Minibinder mutants against S-adenosylmethionine decarboxylase proenzyme

The target is the S-adenosylmethionine decarboxylase proenzyme of Bacillales.

Target sequence: MNTMGRHVIAELKDCNLEKLIDMQYMERVFVDAALEAGAEVREVVFHKFAPYGISGVVIISESHLTIHSFPEHKYASIDIYTCGDLDPHVAANYIMGSLEAKSTQSLELSRGIGPIKINQ

Starting binder sequence: MSKRTKELLEQIQATDDLNEWAELARQLFDVLSRELDEGYAKIAEGNKAAFPKANEDFAEASLIAFQRLEELEERAAQ

Co-folded model of the target and the binder:
């Protein structure tokens, strides 16, 4: 049986600080990213952590979108796992633009045994 | 953070070879993804506490791995 998931893991650098620490905005961005990718949102769970970090997840059917921010460095770690025909890069690009990341590093893997594709 | 994750991160931080980094990173994210999936299963069962820890572990490990990747790419670019 083939592994049916694509997983983009990305580091967002030099993000807009005001947006990066705004939990309501972050939640809206991730829900909208999921919808832009054609996903159906099931659950949204976001938390603030001291001093300014945000950790959150949007759960879609059998997949997810997550963020953990490091505002002191204007930096966020995201991962986007999609199943079926959904393209995780649609959501990743939406998030990168919304947070105004000045540079990013990313990779894509197939869940299970498979190659990693490194993007700059 | 699990023992396996810590071992993989030590190897990631020690390697000078981009191909080895990539092989270690794949193993790392496979482990982290399984731990994250277990956290999601707990949410579906009404237990939300396990997910935030798994998400934090994922993000911290990812940061370390990408920092090493950046160092390796900088060396290669000369």
């Amino acid at each position: 049986m083939n592994t049916m998931g694509r997983h983009v893991i990305a580091e967002l650098k030099d993000c807009n600080l005001e947006k990066l620490i705004d939990m309501q905005y972050m939640e809206r961005v991730f829900v909208d990213a999921a919808l832009e990718a054609g996903a159906e949102v099931r659950e949204v769970v976001f938390h603030k952590f001291a001093p300014y970090g945000i950790s959150g997840v949007v759960i879609i059917s059998e997949s997810h979108l997550t963020i953990h921010s490091f505002p002191e460095h204007k930096y966020a770690s995201i991962d986007i796992y999609t199943c079926g025909d959904l393209d995780p890069h649609v959501a990743a690009n939406y998030i990168m633009g919304s947070l105004e990341a000045k540079s990013t590093q990313s990779l894509e893997l197939s869940r299970g045994i498979g190659p990693i594709k490194i993007n700059q | 953070m699990s023992k396996r994750t810590k071992e993989l991160l030590e190897q990631i931080q020690a390697t000078d070879d981009l191909n080895e980094w990539a092989e270690l990173a794949r193993q790392l994210f496979d482990v982290l993804s399984r731990e994250l999936d277990e956290g999601y299963a707990k949410i579906a069962e009404g237990n939300k506490a396990a997910f935030p820890k798994a998400n934090e572990d994922f993000a911290e490990a990812s940061l370390i791995a990408f920092q090493r990747l950046e160092e390796l790419e900088e060396r290669a670019a000369q």

Every structure and binding effect here is computed, not measured.

The first mutant puts Asp30→Ile and Phe66→Tyr into the starting binder. Asp30 only grazes target Leu109 and Gly112, while Phe66 lies across target Ile9, Glu11 and Gln105 through Leu107. The predicted verdict is a greatly impaired binder. No reliable pose emerges. Burying a new hydroxyl at position 66 may be costly, but the two mutations cannot be separated.

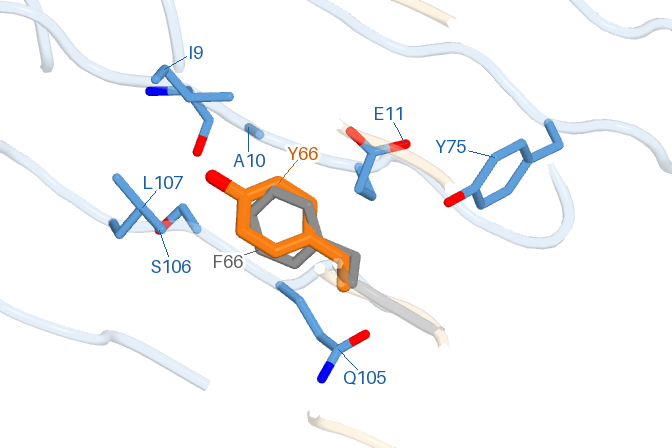
Phe66→Tyr, laid onto the earlier design's pose, with the old side chain gray, the new one orange, and target residues including Ile9, Glu11 and Leu107 blue. Here and below, any dashes link polar atoms that lie close in one sampled model; the text counts only contacts that most of the models share.

Asn55→Tyr replaces a third-helix residue that hydrogen-bonds to target Ser55 and the backbone of Ile67. When it is introduced, predicted binding declines sharply. The new contacts are uncertain, but a bulky ring probably cannot reproduce the small amide's bonds so close to the target's sheet.

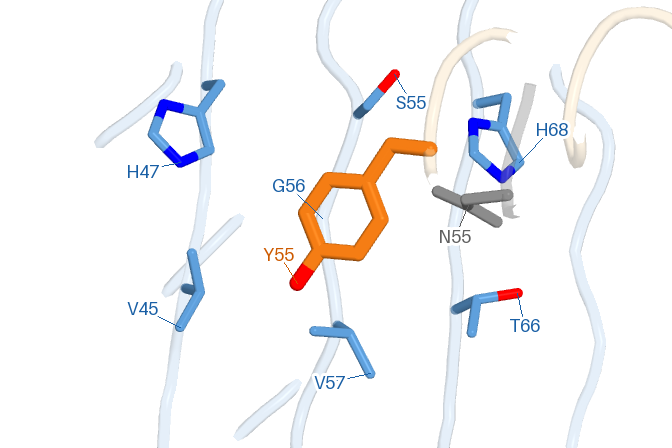
Asn55→Tyr near target Ser55, Thr66 and His68.

The second helix is altered by Arg26→Ile and Ser33→Ala. Arg26 rests against target Ile116, and Ser33 hydrogen-bonds to target His7 and touches Arg111. The modelled grip is loosened. The binder cannot be placed with confidence; losing the serine hydroxyl, the arginine's reach, or both could be responsible.

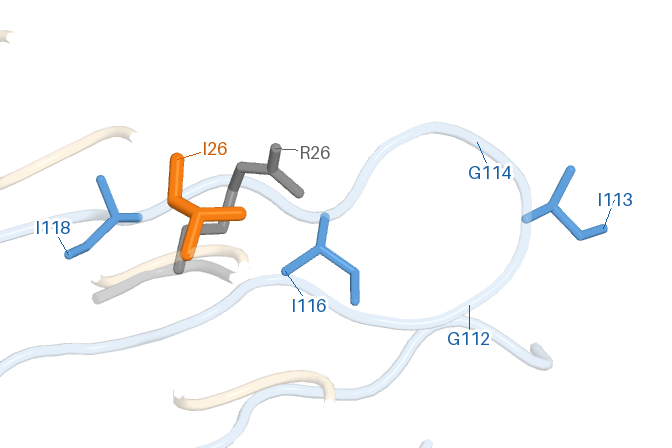
Arg26→Ile near target Gly112, Ile116 and Ile118.

Glu70→Met changes a third-helix residue that forms a salt bridge with target Lys13. The computed verdict is a much weaker binder. Its pose is unresolved, but neutral methionine cannot pair with lysine's charge, which likely explains the loss.

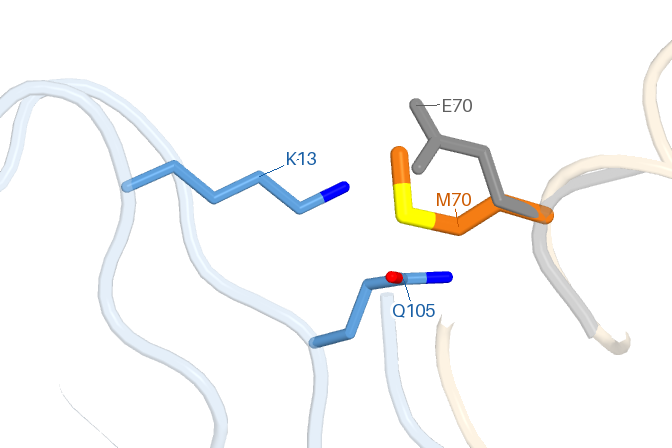
Glu70→Met, laid onto the earlier design's pose, near target Lys13 and Gln105.

Phe29→Leu falls in the second helix, where the ring sits against target Ile9 and Leu109. With this mutation, binding is expected to decline. No dependable pose results. Leucine is hydrophobic but smaller, and may fill this patch less completely.

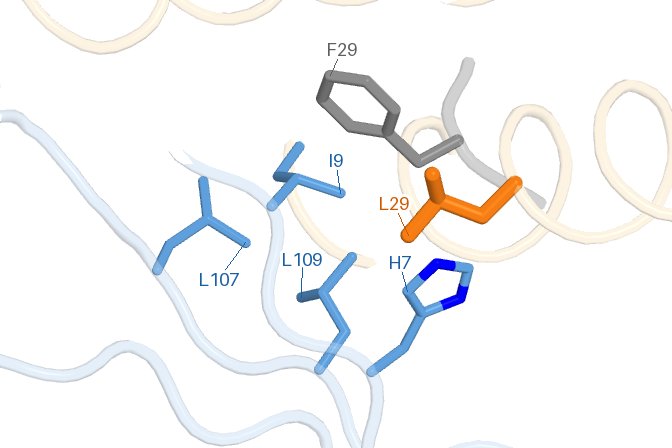
Phe29→Leu near target Ile9, Leu107 and Leu109.

The binder is altered by Leu63→Met, at a third-helix position touching target Tyr75. Its predicted grip is tightened. Met63 keeps Tyr75 and also reaches target Phe70, while binder Phe51 picks up target Val45 and His47. The longer, flexible side chain probably fits the pair of aromatic rings better. This mutant replaces the starting design as the running best.

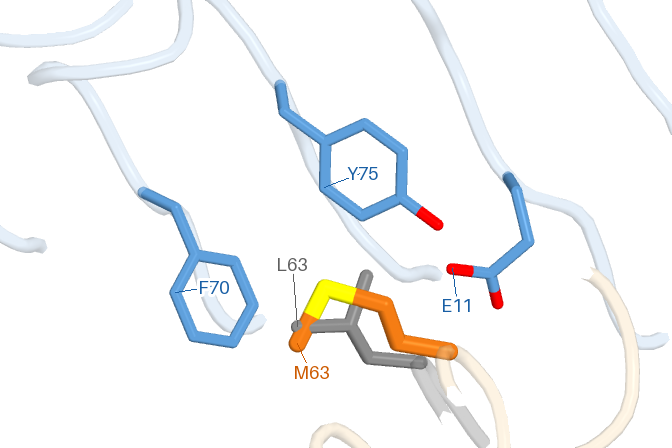
Leu63→Met near target Glu11, Phe70 and Tyr75.

Phe58→Tyr adds a hydroxyl to a third-helix ring seated against target His7, Ile9 and Asp79. The predicted verdict is a severely impaired binder. No trustworthy pose is available, but the site may have no room for the extra oxygen or no well-placed partner for it.

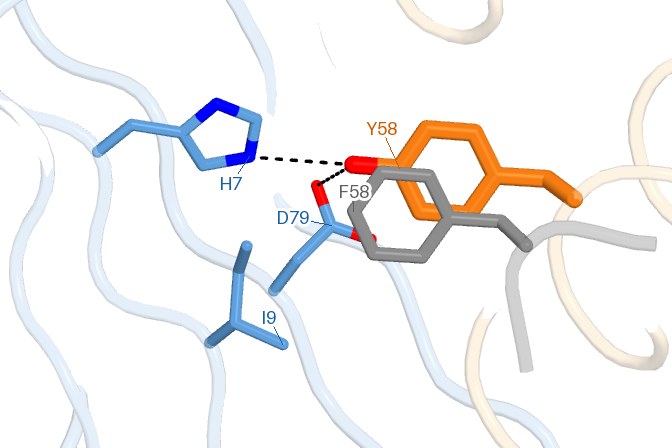
Phe58→Tyr near target His7, Ile9 and Asp79.

Arg26→Gln comes with Glu56→Asp. In the running best, Arg26 hydrogen-bonds to the backbone of target Gly112, and Glu56, in the third helix, leans on target His68. When both are introduced, computed binding declines. Gln26 bonds to the backbone of target Ile116 and touches Ile116 through Ile118, while Asp56 adds a hydrogen bond to His68. These contacts do not explain the decline.

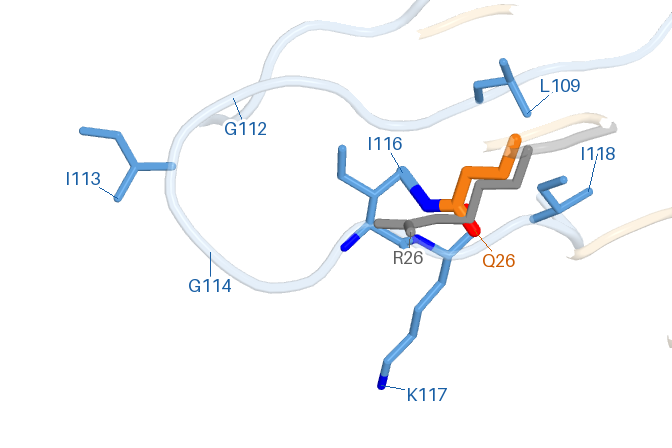
Arg26→Gln near target Gly112, Ile116, Lys117 and Ile118.

The binder is altered by Ala22→Glu and Ser62→Asp. Ala22, in the second helix, skims target Ile116 and Ile118; Ser62, in the third, hydrogen-bonds to target Glu11. The modelled grip is greatly loosened, and the pose is uncertain. Asp62 may be repelled by Glu11, although a charge beside the two isoleucines could also contribute.

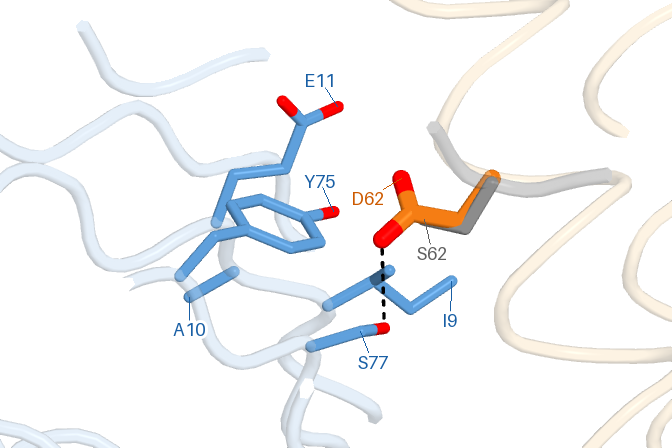
Ser62→Asp near target Ile9, Glu11 and Ser77.

Pro52→Phe and Glu73→Gln both fall in the third helix. Pro52 has no lasting contact with the target, and Glu73 only brushes target Gln105. The predicted verdict is an improved binder. Phe52 covers target Val45, His47 and Ser55, taking over Val45 and His47 from binder Phe51, and Gln73 hydrogen-bonds to target Gln105 and Gln120. The ring's packing, the removal of a helical proline and the amide's bonds could each help. Both mutations join Met63 in the running best.

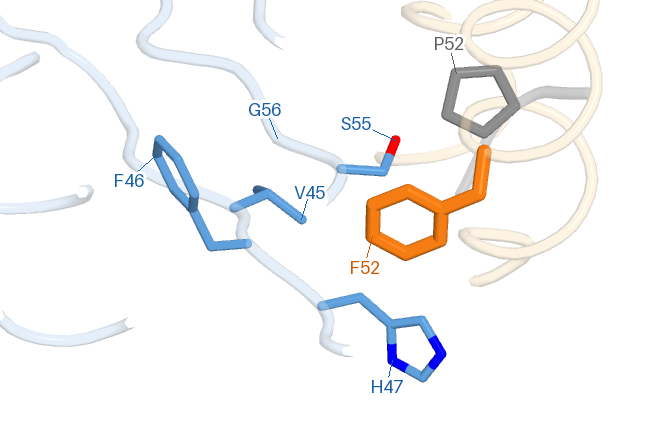
Pro52→Phe near target Val45, His47 and Ser55.

Tyr40→Ile replaces a second-helix residue that touches target Val57, His64 and Thr66 and hydrogen-bonds to His64. When it is introduced into the running best, predicted binding improves greatly. Ile40 nestles against target Val57, Ile59 and His64. Binder Ser33 and Asn55 gain hydrogen bonds to target His7 and Thr66 respectively, and binder Phe66 reaches target Ala10, though binder Ser62 loses its bond to Glu11. A compact aliphatic side chain seems to suit this largely nonpolar patch and may let the binder seat better overall. Ile40 is carried forward.

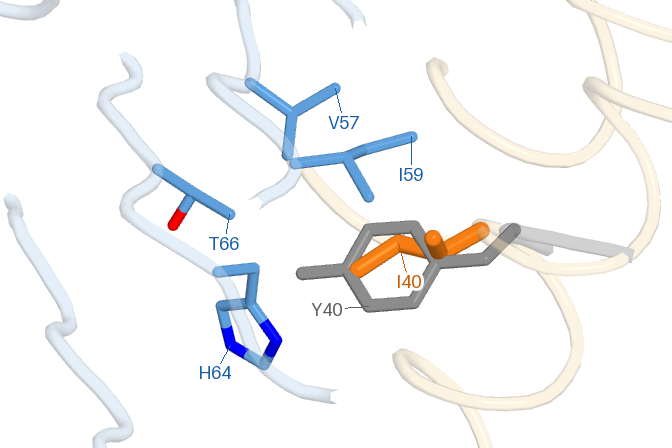
Tyr40→Ile near target Val57, Ile59, His64 and Thr66.

The binder is altered by Ala22→Leu, where alanine now just grazes target Ile116. Its computed grip stays about as it was. Leu22 only brushes target Ile118 and Gln120. Binder Arg26 and Asp30 gain contacts around target Ile116, while binder Trp21, Phe29 and Ser33 lose some, so the shifts may cancel. The running best keeps alanine.

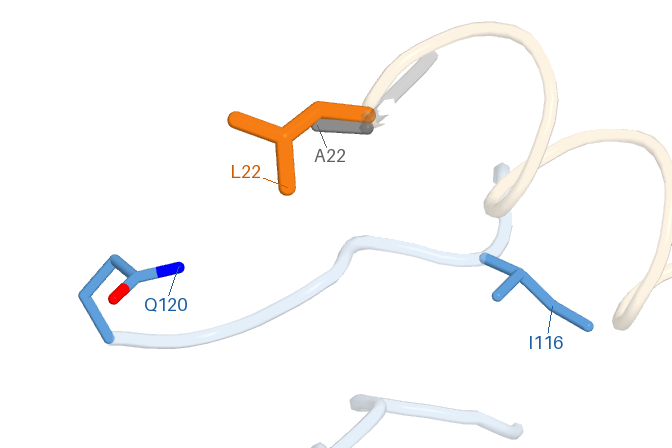
Ala22→Leu near target Ile116 and Gln120.

Glu56→Ser shortens the side chain resting on target His68. The predicted verdict is a roughly equivalent binder, and the mutation is not kept. Ser56 hardly reaches His68; binder Ser33 gains contact with target Arg111, and binder Phe52 loses target Val45. The glutamate's contact appears to contribute little.

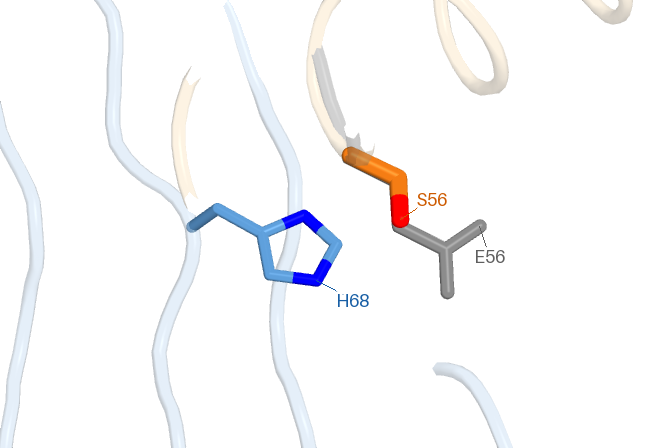
Glu56→Ser near target His68.

Trp21→Lys and Ile43→Phe lie toward opposite ends of the second helix. Trp21 covers target Leu107 and Ile118, and Ile43 touches target Val45. With both introduced, modelled binding declines steeply. Lys21 holds no stable contact, while Phe43 meets target Glu43, Val45 and Ile59. Binder Ile40, Phe66 and Leu69 lose some packing, although Ser62 regains its bond to target Glu11. Losing the tryptophan's hydrophobic cover is a plausible cause, but Phe43 may also crowd Ile40.

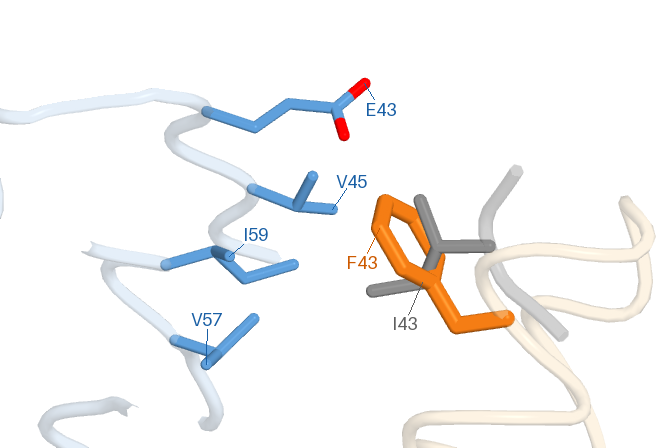
Ile43→Phe near target Glu43, Val45, Val57 and Ile59.

The binder is altered by Ala44→Lys, at a second-helix position without persistent target contact. Its predicted grip is essentially unchanged. The lysine finds no partner either, presumably because it lies outside the interface, and it is not retained.

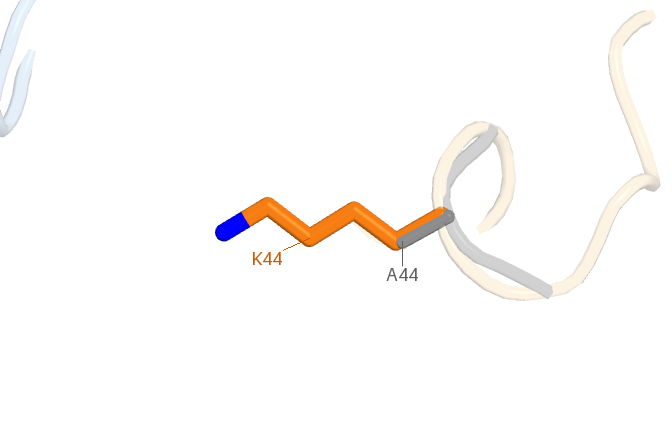
Ala44→Lys, with no target residue close enough to be drawn.

Glu56→Leu swaps the acid beside target His68 for a hydrophobic residue. The computed verdict is a comparable binder, so glutamate stays. Leu56 touches target Phe70 as well as His68, to no clear benefit. Together with the serine mutant, this suggests that the position needs no charge.

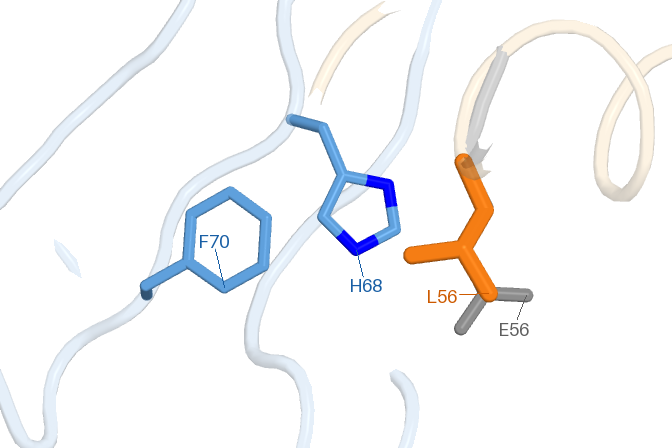
Glu56→Leu near target His68 and Phe70.

Lys48→Val and Glu60→Leu change third-helix residues that touch target Val45 and Phe70 respectively. When they are introduced, predicted binding holds about steady. Leu60 keeps Phe70, but Val48 scarcely reaches Val45 and binder Phe52 loses it. The original side chains may already supply enough nonpolar surface, or the effects may offset each other. Neither mutation is kept.

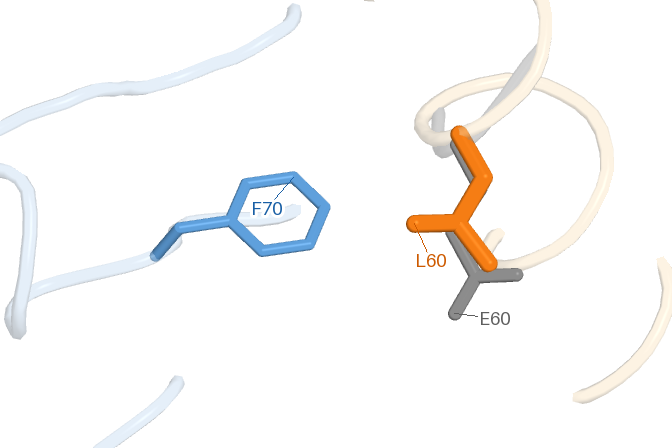
Glu60→Leu near target Phe70.

The best design overall carries Tyr40→Ile, Pro52→Phe, Leu63→Met and Glu73→Gln, and is predicted to bind far better than the start, with a confidently modelled interface.

Its sequence: MSKRTKELLEQIQATDDLNEWAELARQLFDVLSRELDEGIAKIAEGNKAAFFKANEDFAEASMIAFQRLEELQERAAQ

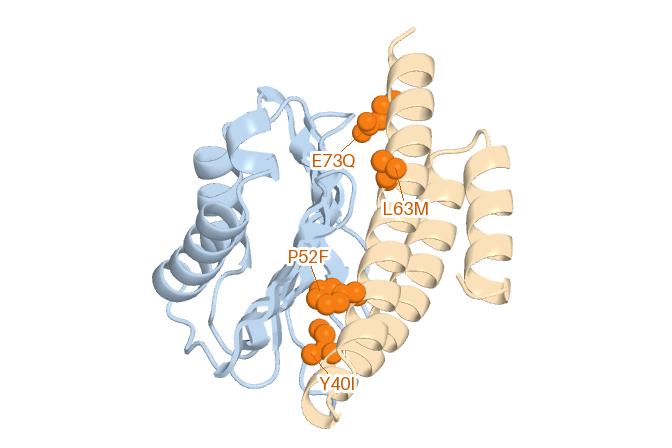
The whole final complex, with the target pale blue, the binder pale orange, and side chains that differ from the start as orange spheres.

The predictions favor a binder that covers the target's strands with closely fitted hydrophobic side chains. The clearest preferences are isoleucine over tyrosine at binder position 40, against target Val57 and Ile59; methionine over leucine at 63, against target Phe70 and Tyr75; and phenylalanine at 29 and 58, around target Ile9. Binder Trp21 and Phe66, near target Leu107, and binder Phe52, against target Val45 and His47, also appear favored, though each is changed only alongside another mutation.

Among polar residues, the predictions favor binder Asn55, bonded to target Ser55, Thr66 and the Ile67 backbone, and Glu70, paired with target Lys13. The best design also joins binder Asp37 to target Arg111, Ser33 to target His7, and Gln73 to target Gln105 and Gln120, but no mutant isolates these bonds.

The predictions disfavor tyrosine at binder positions 55 and 58, a smaller residue such as leucine at 29, and loss of the acid at 70. Paired mutations also caution against tyrosine at 66, lysine at 21 and an acid facing target Glu11. The changes tried at 22, 44, 48, 56 and 60 bring no predicted gain, so added contacts or hydrophobicity alone should not be expected to strengthen binding.